# Editing a nanobody against a Pseudomonas DUF1652 domain-containing protein

The target, a DUF1652 domain-containing protein from Pseudomonas: MRRSFPAACVLLQEHFAPLGVDASMDSPHSMLVRILQPGTGATLLSIAGIACSTSLHRDDIARIIDEIESDMRLLQPQLLSRHC

The starting nanobody (both chains numbered sequentially, with no antibody numbering scheme): QVQLQESGGGLVQPGGSLTLSCAASGYTYNIIATGWFRQAPGKENEGVAAISRKTGRTTYADSVKGRFTISRDNAKDTVYLRMNSLKPEDTAIYYCASLEYDPELGEYPKYWGQGTQVTVSS

In silico complex, binder last:
Amino acid sequence: MRRSFPAACVLLQEHFAPLGVDASMDSPHSMLVRILQPGTGATLLSIAGIACSTSLHRDDIARIIDEIESDMRLLQPQLLSRHC
Amino acid sequence: QVQLQESGGGLVQPGGSLTLSCAASGYTYNIIATGWFRQAPGKENEGVAAISRKTGRTTYADSVKGRFTISRDNAKDTVYLRMNSLKPEDTAIYYCASLEYDPELGEYPKYWGQGTQVTVSS
């Protein structure tokens, strides 16, 4: 099933909760994502150049999630930890 | 085996600019991304920026967004960090690391450079 870009963004927000996710397309082929602090909304991480389109397959959404998590693990690993 | 060599560090005044280089040699085929990290005295190691080797996807910590630009030259196996509008709080040893994929760990930093000092002082 294909999803519109706004619908895909809802799925991203659900996946990364309680972190905020602010995603937008900066071209027909790429998106910018900001990961946000819960409560304050402060930007913790900015990711540019994620490949996307206005219509996304399930596999595209999974790839986007993997890329975001990889960058979080590399640059902000504390954001992935919910437990000690 | 991959070897990483940073260069381009130095002393600069606030508001100044530097460009760091991270040259990779050895078996570089498996590198999927390169990241820059920094450690200031008395502080934990902090991720600064990363770039995907295949796609060019870039990621920045908020503290450097808009001031630092990461880029790559895959033909030379070199990644650059252009640092503009430098502040005293950017003072640190800067390290590059190459990421590889592991089926269990995912993308993780496998090889590290020796570091290059950046000092921002008036």
């Amino acid at each position: 099933m294909r999803r519109s870009f706004p619908a895909a963004c809802v799925l991203l927000q659900e996946h990364f909760a309680p972190l905020g996710v602010d995603a937008s397309m900066d071209s027909p082929h790429s998106m910018l994502v900001r990961i946000l602090q819960p409560g304050t909304g402060a930007t913790l991480l900015s990711i540019a150049g994620i490949a996307c389109s206005t219509s996304l397959h399930r596999d595209d959404i999974a790839r986007i999630i993997d890329e975001i998590e990889s960058d979080m693990r590399l640059l902000q690993p504390q954001l992935l930890s919910r437990h000690c | 085996q991959v070897q990483l060599q940073e260069s381009g560090g130095g002393l600069v005044q606030p508001g100044g600019s530097l460009t760091l280089s991270c040259a990779a040699s050895g078996y570089t085929y498996n590198i999927i991304a390169t990241g820059w990290f920094r450690q200031a005295p008395g502080k934990e190691n902090e991720g600064v920026a990363a770039i995907s080797r295949k796609t060019g996807r870039t990621t920045y910590a908020d503290s450097v967004k808009g001031r630092f630009t990461i880029s790559r030259d895959n033909a030379k196996d070199t990644v650059y960090l252009r640092m503009n509008s430098l502040k005293p709080e950017d003072t640190a040893i800067y390290y590059c690391a190459s990421l590889e994929y592991d089926p269990e760990l995912g993308e993780y930093p496998k090889y590290w450079g020796q570091g290059t000092q950046v000092t921002v002082s008036s």

Every structure and every effect on binding described here was predicted by computation, and none was measured.

## CDR1 and CDR2

Trial 1 made the edit I32→L in the binder's CDR1. The variant was predicted to show stronger binding than the starting design. Neither isoleucine nor leucine kept up a contact with the target, so the interface offered no direct explanation. Leucine is just as large but branches farther from the backbone, which may have suited the loop's shape. The variant became the current lead.

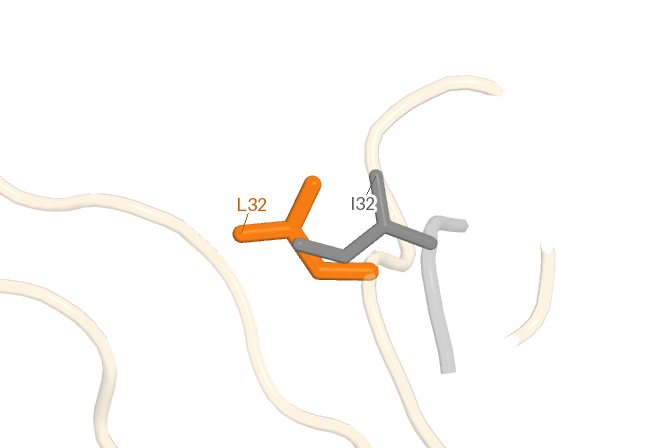
I32→L, with no target residue near enough to draw; in the close-ups, the old side chain is gray, the new one orange and the target's residues blue. Dashes in these pictures mark polar contacts in a single prediction; the text goes by what most predictions agree on, which may be fewer bonds.

Trial 2 made R57→N in CDR2. With this edit, the binder was expected to bind the target far less avidly than the current lead. R57 had lain against the target's I47, G49, I50 and E67, formed salt bridges with its E67 and D71, and hydrogen-bonded to the backbone of E67. Arginine suited this spot because its long stem could cover the target's strand while its positive tip reached the acidic side of a helix. The short, neutral asparagine probably could do neither, and the variant had no reliable predicted placement on the target. R57 stayed.

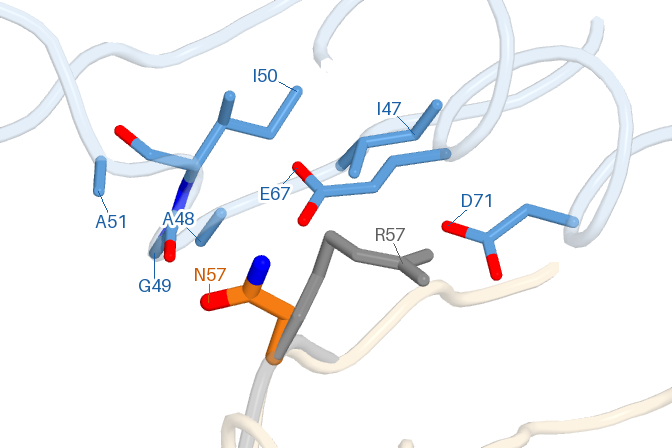
R57→N, with the variant laid onto the earlier design's pose, beside target residues including I47, G49, I50, E67 and D71.

## CDR3 and the N-terminal part of CDR1

Trial 3 made P109→I in CDR3. In a word, the prediction was "better". P109 had only grazed the target's L74, and I109 made no lasting contact, but the residues around it engaged differently. The binder's L99 and Y108 now rested on the target's R73, and its K110 hydrogen-bonded to the backbone of the target's L74. A hydrogen bond from the binder's E107 to the target's S70 was lost. Removing proline's backbone constraint may have let CDR3 settle against the helix. The edit was carried forward.

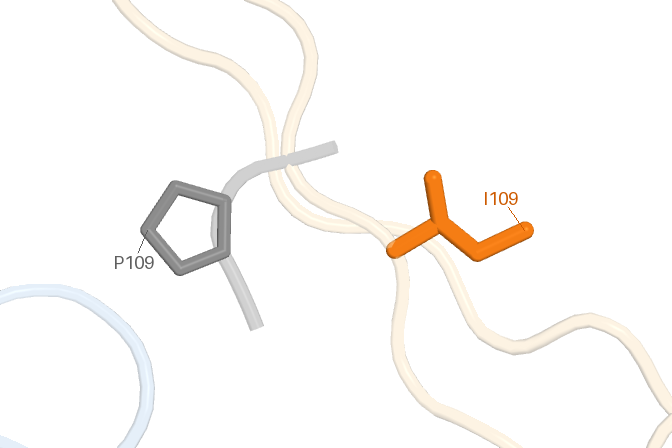
P109→I, with the old binder laid onto the new pose and no target residue close enough to draw.

Trial 4 made N30→G in CDR1. The variant was predicted to lose affinity relative to the current lead. Position 30 had no persistent contact with the target as either asparagine or glycine, so the contacts did not account for the loss. N30 was retained.

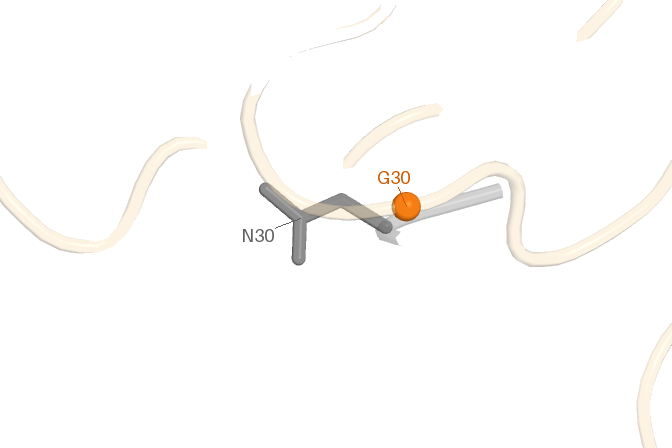
N30→G, with no target residue within drawing range.

Trial 5 made Y108→Q + K110→Y in CDR3. From the modelling, it seemed that this variant bound much less strongly than the current lead. Y108 had leaned on the target's R73, a natural partner for an aromatic ring, while K110 had both touched the target's L74 and hydrogen-bonded to its backbone. With both replaced, no trustworthy pose emerged. CDR3 had plausibly lost its hold on the helix, although the damage could not be divided between the edits. Neither was kept.

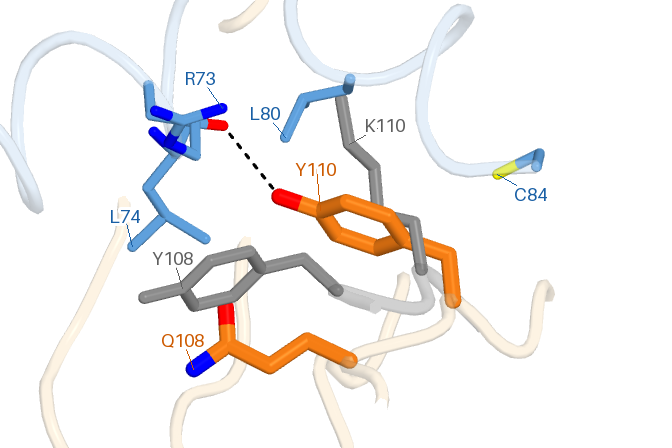
Y108→Q + K110→Y, shown with the target's R73, L74, L80 and C84.

Trial 6 made Y29→D in CDR1. The variant was expected to show stronger binding than the current lead. The edit exchanged a large aromatic side chain for a small acidic one, yet neither engaged the target consistently, and the contacts left the gain unexplained. D29 joined L32 and I109 in the current lead.

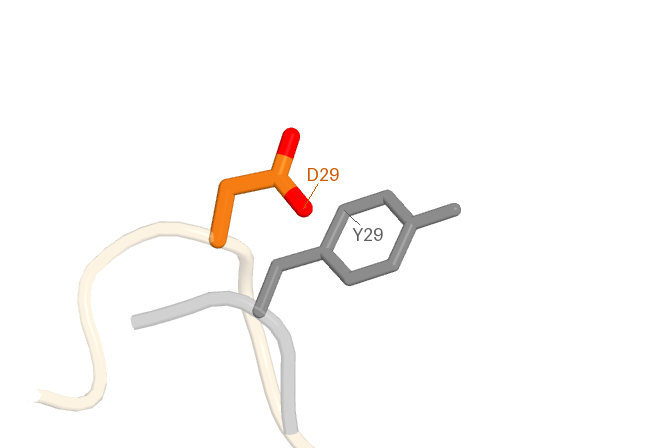
Y29→D, with no target residue near enough to appear.

Trial 7 repeated N30→G, now next to D29. With this edit, the binder was predicted to bind the target about as avidly as before. Again, neither side chain had a steady partner on the target. The same edit had been unfavorable beside Y29, so its effect may have depended on the neighboring residue, or may have reflected variability in the predictions. The current lead kept N30.

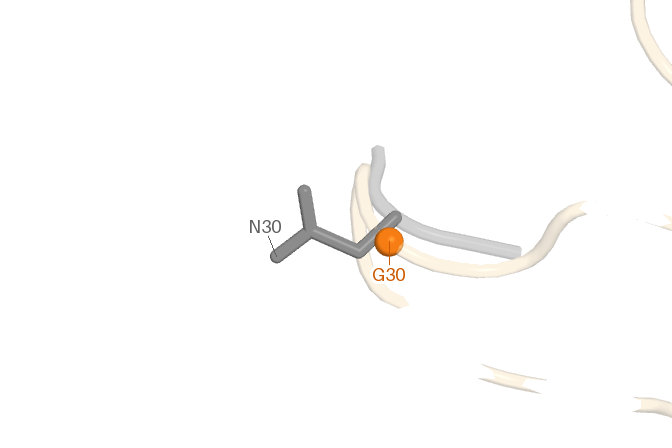
N30→G in the design carrying D29, with no target residue close enough to show.

Trial 8 made Y108→S in CDR3. Summed up in a word, the computed outcome was "worse". Serine did not maintain the tyrosine's contact with the target's R73. The binder's L99 also came away from R73, and its K110 lost both the packing and the backbone hydrogen bond with the target's L74. New contacts appeared, with the binder's A50 against the target's L74 and the binder's E107 touching and hydrogen-bonding to the target's S70, but they apparently did not compensate.

This largely reversed the rearrangement seen in trial 3, suggesting that the tyrosine ring helped hold its CDR3 neighbors on the helix. Y108 stayed.

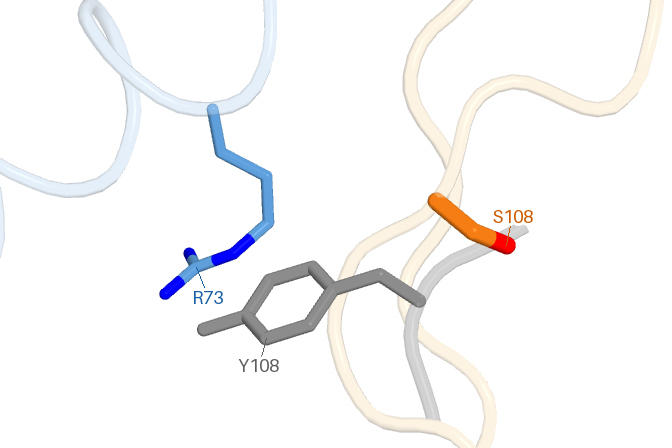
Y108→S, shown with the target's R73.

## The residues facing the target's helix and strand

Trial 9 made L32→P + A33→L in CDR1. The variant was predicted to gain affinity over the current lead. L32 had by now been brushing the target's S70, and P32 had no regular contact. At position 33, alanine had scarcely reached the target's L74, whereas leucine packed against both S70 and L74.

A larger nonpolar side chain covering the target's leucine was an attractive explanation. Proline might also have stiffened the loop, however, and this trial could not separate the two effects. Both edits entered the current lead.

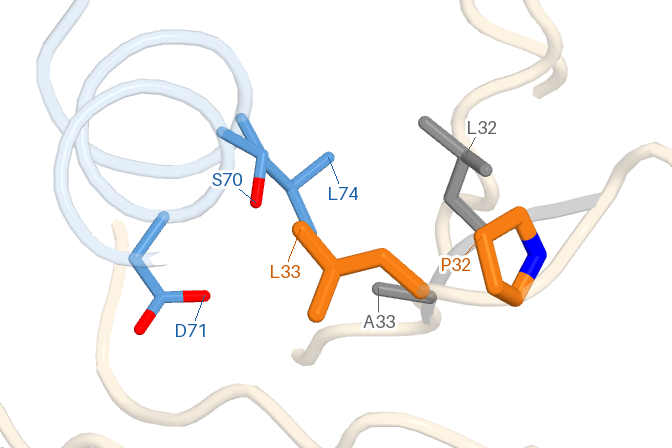
L32→P + A33→L, shown with the target's S70, D71 and L74.

Trial 10 made R57→T in CDR2. The predictions suggested that this variant bound far less strongly than the current lead. R57 had still been spanning the target's I47, G49, I50 and E67 and pairing its charge with E67 and D71. With threonine, the binder could not be placed with confidence. Like asparagine, threonine lacked both the reach and the positive charge, and the gains made elsewhere evidently could not cover for that. The edit was dropped.

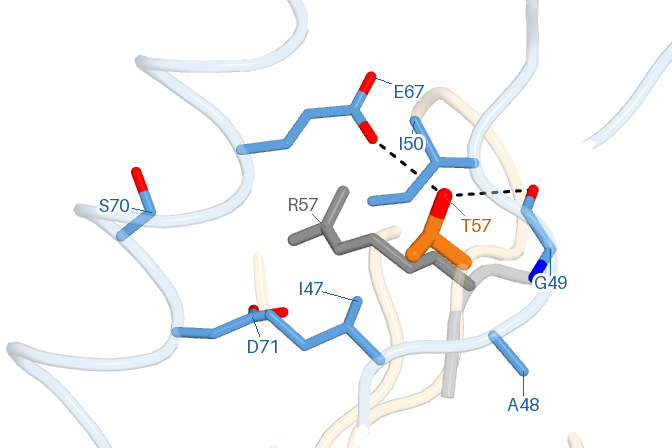
R57→T, shown with target residues including I47, G49, I50, E67 and D71.

Trial 11 made T59→Y in CDR2. The variant was expected to show much weaker binding than the current lead. T59 had sat where the target's strand met its helix, nestled against L45, I47, D71 and L75 and hydrogen-bonded to D71. Threonine matched this mixed site, offering a methyl group to the nonpolar residues and a hydroxyl to the aspartate. The tyrosine variant yielded no dependable pose. Its ring was probably too bulky for the space and would have carried the hydroxyl too far out. T59 was retained.

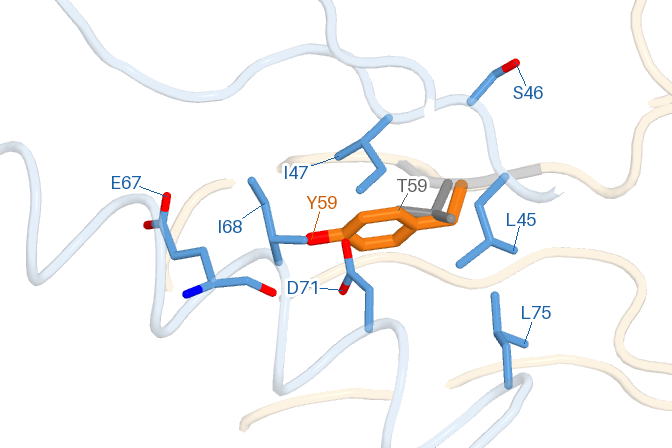
T59→Y, with the variant laid onto the earlier design's pose, among target residues including L45, I47, D71 and L75.

Trial 12 made T34→F + T59→S, in CDR1 and CDR2 respectively. With these edits, the binder was predicted to bind less avidly than the current lead. Position 34 only skimmed the target's L74 both before and after, so the large ring added no real packing. S59 preserved the hydrogen bond to the target's D71 and the contacts with its L45 and D71, but no longer reached I47 or L75. That fitted the loss of threonine's methyl group, though F34 could also have contributed to the decline. Neither edit was carried forward.

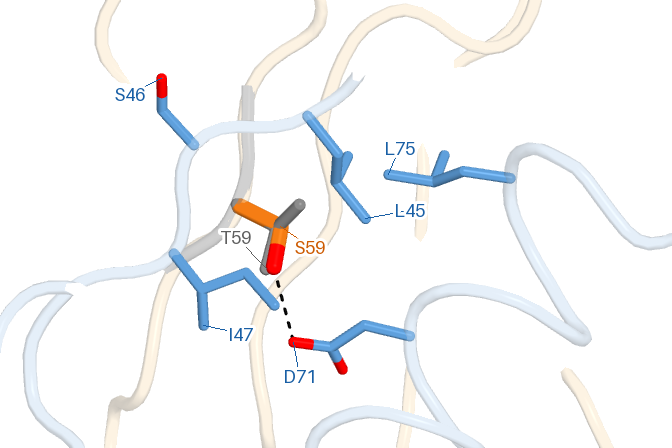
T59→S, shown with the target's L45, S46, I47, D71 and L75.

Trial 13 made G35→E in CDR1. The short verdict on its predicted binding was "far worse". G35 had made only glancing contact with the target's L74. The variant adopted a different pose, in which E35 lay close to the target's E67 and D71, negative charge against negative charge. Repulsion was a likely contributor, and placing a long side chain where there had been none may also have disturbed the fit. G35 stayed.

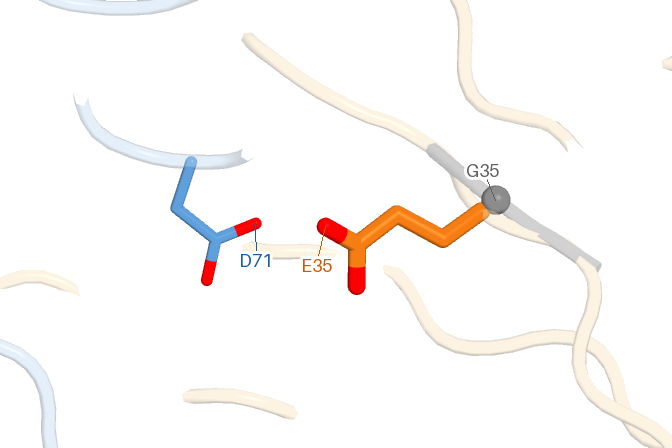
G35→E, with the old binder laid onto the new pose and the target's D71 drawn.

Trial 14 made L33→G in CDR1. The variant was computed to lose affinity relative to the current lead. Leucine's packing against the target's S70 and L74 shrank to a faint touch on L74, and the binder's K110 also stopped packing against that residue. Since P32 was unchanged, this trial supported a contribution from L33 itself, probably through nonpolar coverage of the helix, although glycine's flexibility may have added to the loss. L33 was kept.

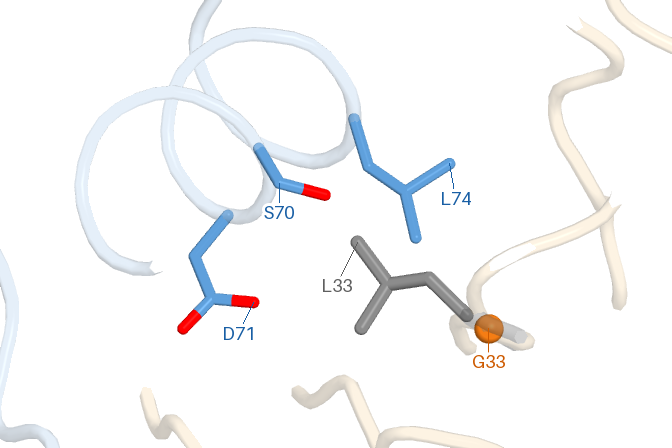
L33→G, shown with the target's S70, D71 and L74.

Trial 15 made A50→M + R57→P in CDR2. In the modelling, the variant appeared to bind far less strongly than the current lead. The binder's A50 had fitted against the target's L75, and R57 had bridged the strand and the acidic pair E67 and D71. No convincing pose remained after the edits. Methionine might have crowded L75, while proline removed the charge and constrained the backbone. Given the earlier trials at position 57, losing arginine could have been enough, so little could be concluded about M50. Both edits were discarded.

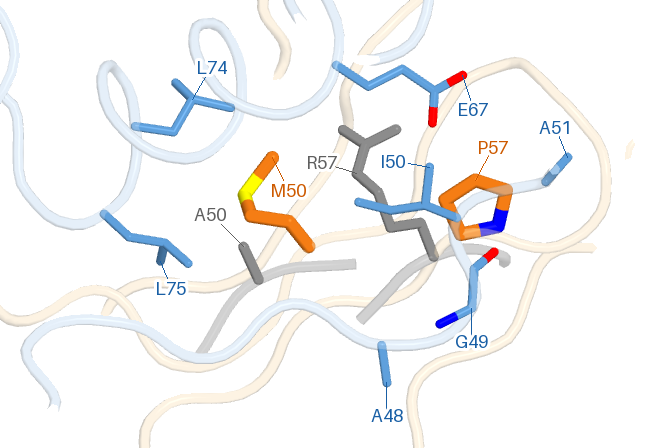
A50→M + R57→P, shown with target residues including G49, I50, E67, L74 and L75.

Trial 16 made L33→E + R57→F, in CDR1 and CDR2 respectively. The variant was predicted to show much weaker binding than the current lead. L33 had covered the target's S70 and L74, and R57 had supplied the salt bridges to its E67 and D71, but the variant found no credible placement. Glutamate put a negative charge at a largely nonpolar contact near those acids, and phenylalanine offered bulk without a positive charge. Either could have been harmful, and neither was kept.

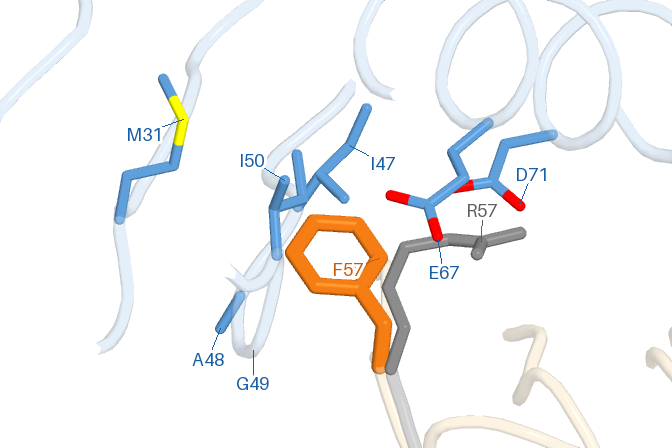
R57→F, with the variant laid onto the earlier design's pose, beside target residues including I47, G49, I50, E67 and D71.

## The whole interface

The best design was the one from trial 9, which differed from the start by Y29→D + I32→P + A33→L + P109→I. It was predicted to bind far better than the starting nanobody, and its interface was modelled with confidence.

Its sequence: QVQLQESGGGLVQPGGSLTLSCAASGYTDNIPLTGWFRQAPGKENEGVAAISRKTGRTTYADSVKGRFTISRDNAKDTVYLRMNSLKPEDTAIYYCASLEYDPELGEYIKYWGQGTQVTVSS

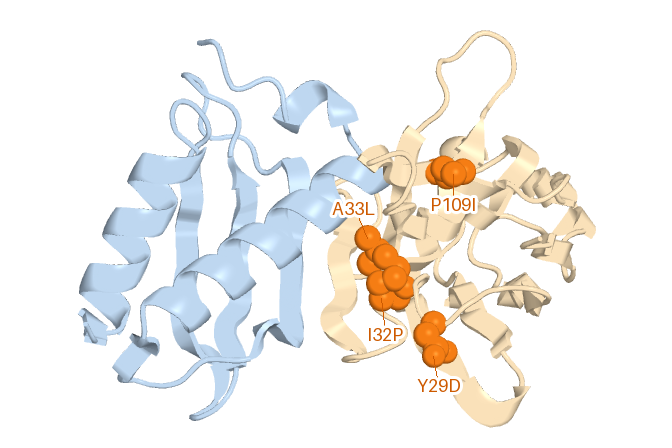
The whole final complex, with the target pale blue, the binder pale orange and the side chains that differ from the start as orange spheres.

The predictions favored a binder that held the target's strand and neighboring helix together. Along the strand, the binder's T58 and Y60 formed backbone-to-backbone hydrogen bonds with the target's A48 and S46. The binder's K65 also rested on S46, and its D62 on the target's loop residue T43, though none of these binder positions was edited. Between strand and helix, the predictions favored a long, positive arginine at binder position 57 to meet the target's E67 and D71. At position 59 they favored a compact threonine, able to hydrogen-bond to the target's D71 while touching its L45, I47 and L75.

On the helix, the predictions favored nonpolar coverage of the target's L74 and L75, supplied by the binder's L33, F37, A50 and L99. They also favored an aromatic Y108 against the target's R73, with the binder's K110 reaching the backbone of L74. Isoleucine was preferred to proline at binder position 109, and aspartate to tyrosine at 29, although neither made steady contact with the target. The edits to avoid, by these predictions, were those that replaced the binder's R57, put a bulky ring at 59, stripped the large side chain from 33 or 108, or added negative charge close to the target's E67 and D71.